Interviewer: The target is sporulation protein YqfC from Halobacteroidaceae: MSQDREFIEELKNKFAELFEMPKDTVLDAPRISMVGNMELTLENHRGIIEYTEDQVRIRINSGQVVISGAELIIADLTKQTVNIKGQIIDISFKF

The starting nanobody, numbered sequentially rather than by an antibody scheme, is: QVQLVESGGGLVQTGDSLRLSCAASGRTFVIIAMGWFRQAPGKERELVAAIDWLDGTTYYADFAKGRFTISRDNAKNMLYLRMSSLKPEDTAVYYCAAVVLGPGSSQNNLDSYWGQGTQVTVSS

How does it sit?

Designer: Its CDR3 pairs backbones with the target around I48 and Y51. Framework and CDR residues cover the target's greasy F7, I8, L11, F15 and F19, while binder D52 forms a salt bridge with target K79. Every structure and binding effect here is a computational prediction, not a measurement.

Interviewer: The first round makes Q107L and S112N. Binder Q107 hydrogen-bonds to target I48's backbone, and S112 rests on target I8. Any binding penalty?

Designer: Yes, a predicted penalty, so both are dropped. No reliable pose emerges, though leucine certainly cannot supply glutamine's side-chain hydrogen bond.

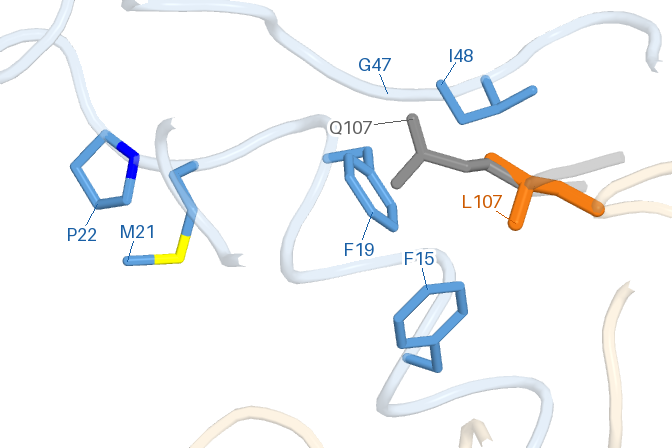
Q107L near target F19, G47 and I48, with the old side chain gray, the new orange and target residues blue. Throughout, dashed lines are the polar contacts of just the one model drawn; the text goes by what most predictions agree on, which may be fewer bonds.

Interviewer: Next come A33R and M34L. Binder A33 lies against target F15 and F19, and M34 grazes F15. Does this variant bind less well than the running best?

Designer: No, about as well in the prediction, and it is not adopted. The pose shifts, and R33 meets target F7 and L11 and pairs with E10. That gain may be offset by target K14's nearby positive charge and the loss of the K79 salt bridge.

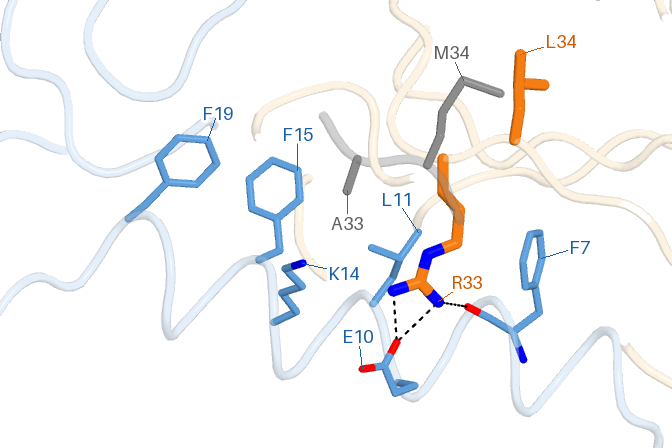
A33R and M34L with target F7, E10, L11 and K14.

Interviewer: Binder P103 touches target Y51, and L110's backbone bonds to target K12. Do P103Q and L110P make a better or worse binder?

Designer: A far better one, as modelled, and it becomes the running best. Q103 extends along target Y51, T52 and E53 and hydrogen-bonds to L72's backbone. P110 keeps the K12 bond. Glutamine's reach and proline's stiffness could both contribute.

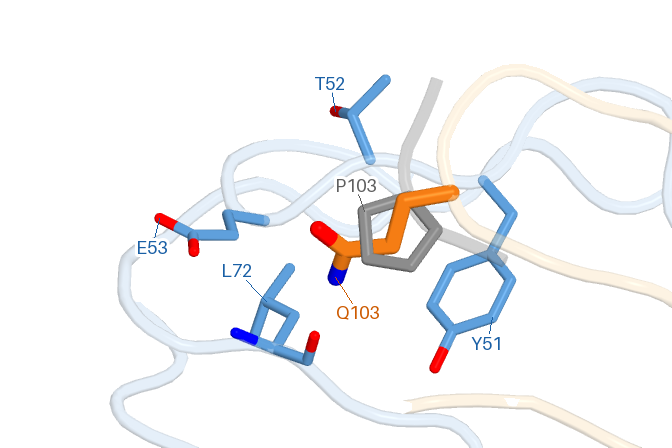
P103Q with target Y51, T52, E53 and L72.

Interviewer: Binder A33 sits on the two phenylalanines, and A97 on target L11. Do A33L and A97N weaken the interaction?

Designer: Yes, greatly, in the prediction, so neither stays. The pose moves, L33 lands on target L11, and N97 only brushes I8. Extra bulk may disturb a close fit.

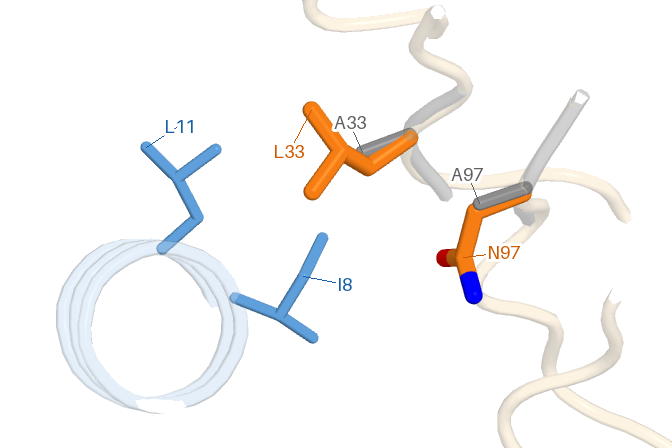
A33L and A97N with target I8 and L11, the old binder overlaid on the new pose.

Interviewer: Now Q107L with S112D. Binder Q107 bonds to target I48, and S112 touches target I8 and K12. Does affinity go up or down?

Designer: Predicted affinity goes sharply down, and both are discarded. In a shifted pose, D112 forms salt bridges with target R5 and K12, but L107 offers packing without the bonds to I48. Both leucine variants fare worse, suggesting those bonds matter, though position 112 changes each time too.

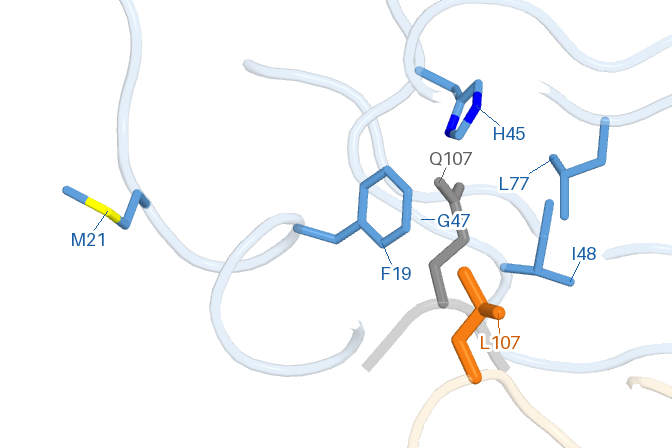
Q107L with target F19, G47 and I48.

Interviewer: Binder D52 pairs with target K79 and touches F19, while S106 contacts target I49. Would D52Y with S106D lose grip?

Designer: Yes, its expected grip loosens greatly, so we leave it. There is no dependable pose to interpret, but tyrosine removes the charge that complements K79.

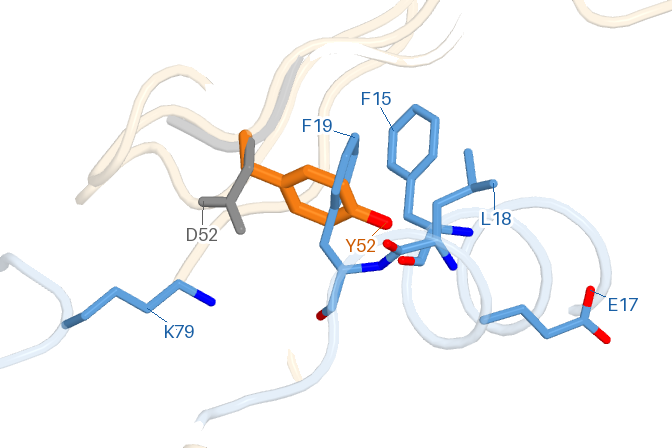
D52Y near target F19 and K79, overlaid on the earlier pose.

Interviewer: Binder L54 covers target L77, T78 and K79, and L101 covers target I48 and Y51. Any penalty from L54G and L101S?

Designer: A large predicted one, and both leucines stay. The model cannot place this variant with confidence. Stripping two hydrophobic side chains probably removes too much packing.

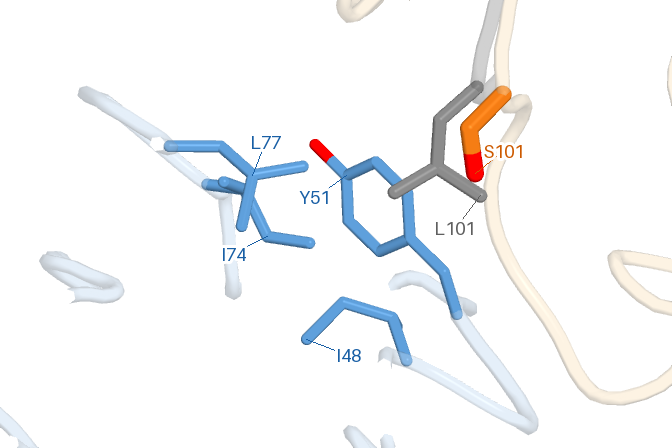
L101S near target I48 and Y51, overlaid on the earlier pose.

Interviewer: Binder S105 skims target E50 and Y51, and P110 bonds to target K12. Does S105D with P110G bind less well?

Designer: Yes, less well by prediction, so it is set aside. D105 pairs backbones with target Y51 and G110 keeps the K12 bond, but binder S106 and Q107 lose contacts with target I49 and I48. Glycine may loosen the loop.

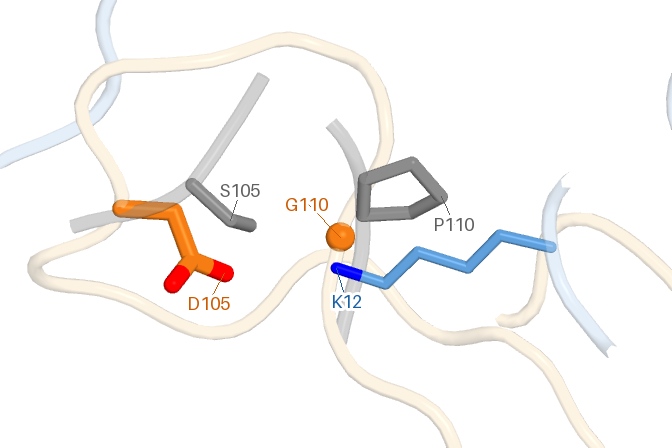
S105D and P110G with target K12.

Interviewer: Binder A50 touches target F15 and F19, T57 grazes F19, and Y59 lies on L18 and F19. Better or worse with A50L, T57M and Y59V?

Designer: Much worse, as computed, and none is kept. L50 reaches target K14 and F15, but M57 and V59 scarcely meet L18. Losing tyrosine's broad face may hurt, as may crowding at 50.

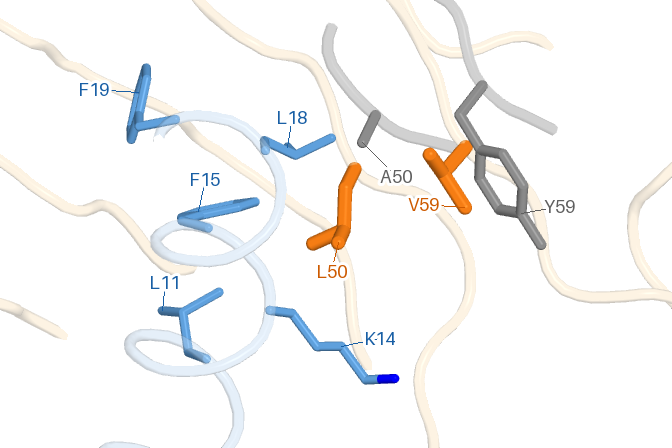
A50L and Y59V with target K14, F15, L18 and F19.

Interviewer: Binder T28 brushes target Y51 and I73, and A33 still meets F15 and F19. Do T28L and A33V weaken the interaction?

Designer: Yes, the modelled interaction weakens greatly, so both go. L28 packs against target I73, while V33 trades the phenylalanines for L11. Every replacement at 33 makes that trade, and perhaps only arginine compensates, through polar contacts.

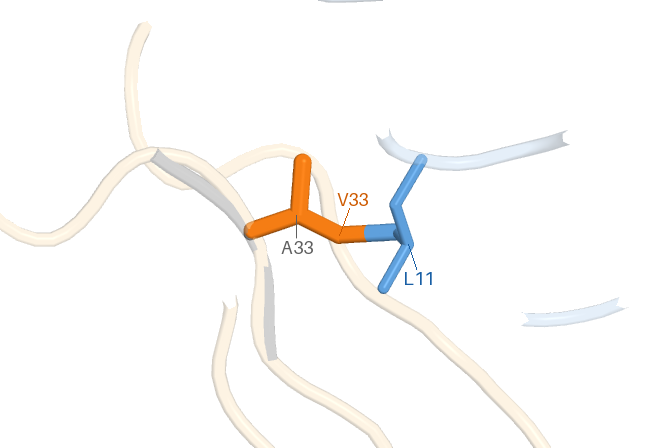
A33V with target L11, the old binder overlaid on the new pose.

Interviewer: Binder T28 has those light contacts, and N108 just reaches target R59. Do T28N and N108D push affinity up or down?

Designer: Up, in the prediction, giving a new running best. N28 touches as lightly as threonine, while D108 forms a salt bridge with target R59. Binder S105 also pairs backbones with Y51. The charge pairing is a plausible cause, though it is not isolated.

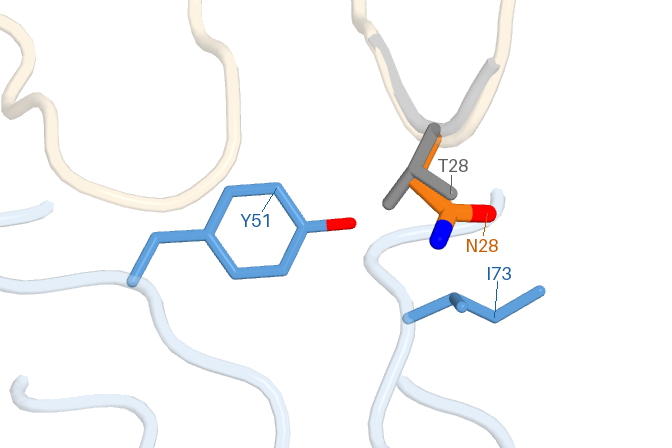
T28N with target Y51 and I73.

Interviewer: Binder Y59 lies on target L18 and F19, and S112 bonds to target I8's backbone and touches L11. Would Y59L with S112E lose grip?

Designer: Yes, its predicted grip loosens, and it is not kept. L59 only grazes target K14, and E112 only grazes I8. Reduced contact at both sites is the likely cost.

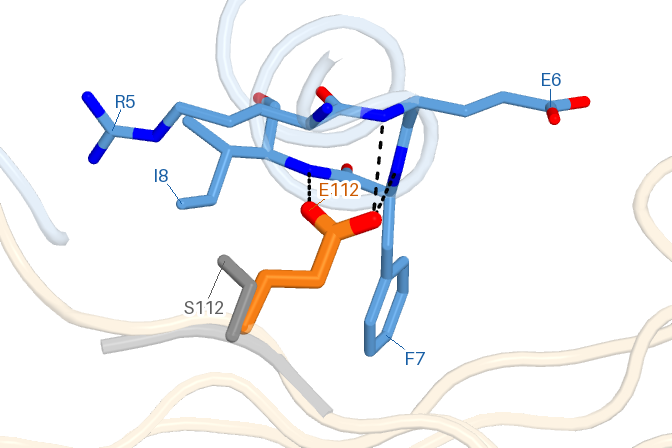
S112E with target R5 through I8, the old binder overlaid on the new pose.

Interviewer: Take Y59L and S112E again, adding T57S, where the binder's threonine skims target F19. Any penalty against the running best?

Designer: Yes, a computed penalty, so nothing carries forward. E112 now forms a salt bridge with target K12, but S57 and L59 hardly reach L18. That bridge apparently cannot replace the lost contacts.

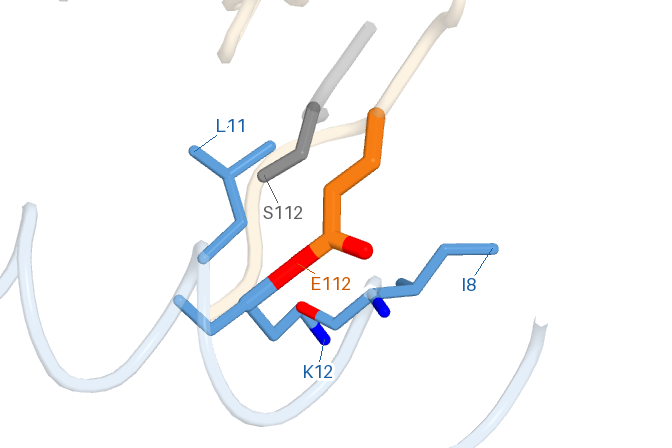
S112E with target I8, L11 and K12.

Interviewer: Binder A50 touches target F19, L101 covers I48 and Y51, and S112 holds I8. Does a variant with A50Y, L101Y and S112G bind less well?

Designer: Yes, far less well, as modelled, and it is dropped. Y50 meets target F15 and L18, Y101 swaps Y51 for L77, and G112 loses the I8 bond. Binder S106 and Q107 also lose packing, so the larger ring may displace CDR3.

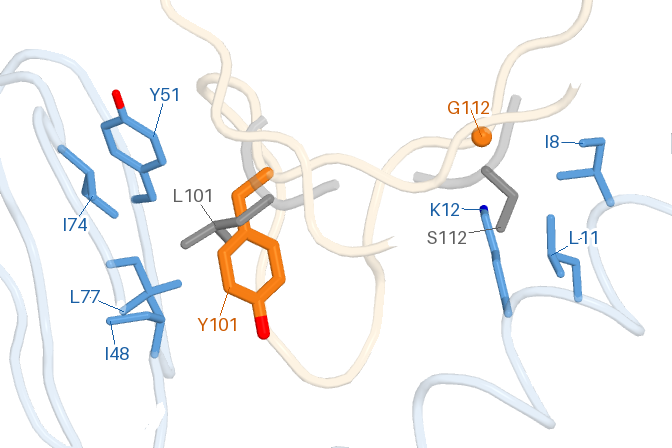
L101Y and S112G with target I8, I48, Y51 and L77.

Interviewer: Binder V99 packs against target L11 and F15, D111 has no stable partner, and S112 holds I8. Better or worse with V99A, D111Y and S112E?

Designer: Better, by prediction, and this becomes the running best. The pose shifts: A99 meets target F7, Y111 brushes I8, and E112 hydrogen-bonds to the backbones of E6, F7 and I8. Those exposed amides at a helix's start suit a carboxylate. Since S112E appears in two weaker variants, its value probably depends on the accompanying edits and this pose.

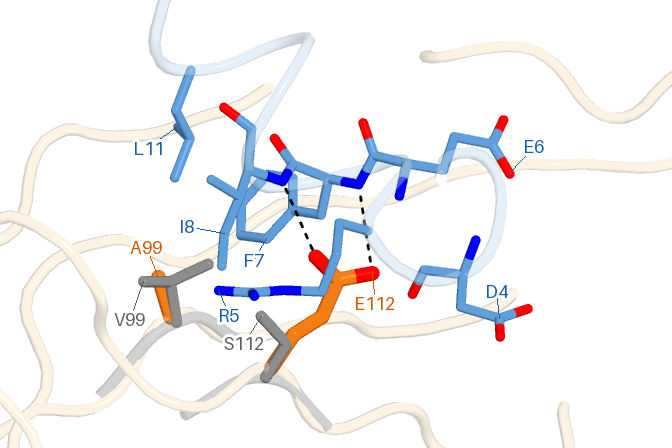
S112E and V99A with target R5 through I8 and L11, the old binder overlaid on the new pose.

Interviewer: Binder Q103 spans target Y51 to E53 and bonds to L72, while E112 caps that helix. Do Q103P and E112D weaken the interaction?

Designer: Yes, greatly, as computed, so neither is retained. P103 touches only target Y51, and the shorter D112 keeps only the F7 hydrogen bond. Reach probably matters at both sites.

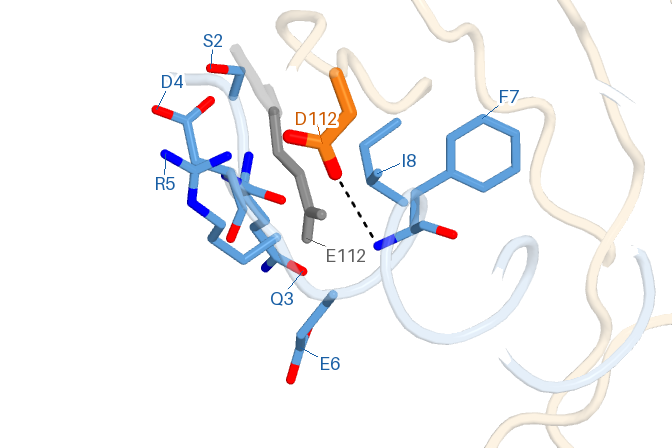
E112D with target R5, E6, F7 and I8.

Interviewer: Which design is best overall?

Designer: The one carrying T28N, V99A, P103Q, N108D, L110P, D111Y and S112E, predicted to bind far better than the start: QVQLVESGGGLVQTGDSLRLSCAASGRNFVIIAMGWFRQAPGKERELVAAIDWLDGTTYYADFAKGRFTISRDNAKNMLYLRMSSLKPEDTAVYYCAAAVLGQGSSQDNPYEYWGQGTQVTVSS

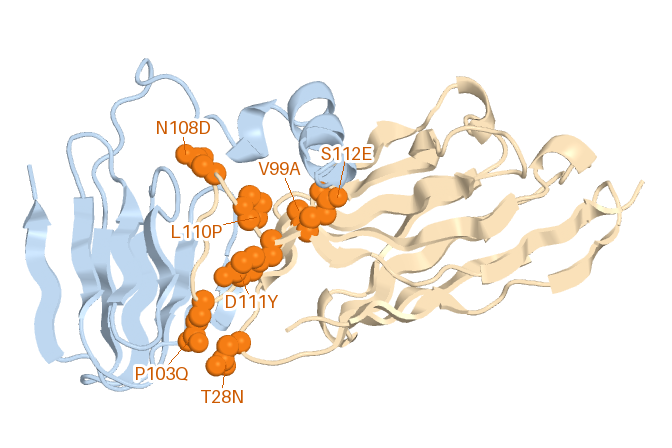
The final complex, with the target pale blue, the binder pale orange and the changed side chains as orange spheres.

Interviewer: What does this target want from a binder?

Designer: The predictions favor a CDR3 that pairs with the target backbone at I48 and Y51, with glutamines at binder 103 and 107 adding hydrogen bonds. They favor leucines at 54 and 101 for packing, tyrosine at 59, and aspartate at 52 facing target K79. Proline at 110 and aspartate at 108 accompany gains, although the R59 bridge is not among the final contacts.

Against the target's F7, L11 and F15, they favor alanines at binder 33, 50, 97 and 99, with glutamate at 112 capping the helix in the final pose. They disfavor larger hydrophobic groups at 33 and 50, and trading hydrogen bonds for grease. Because the edits come in groups, each single-position preference remains an inference.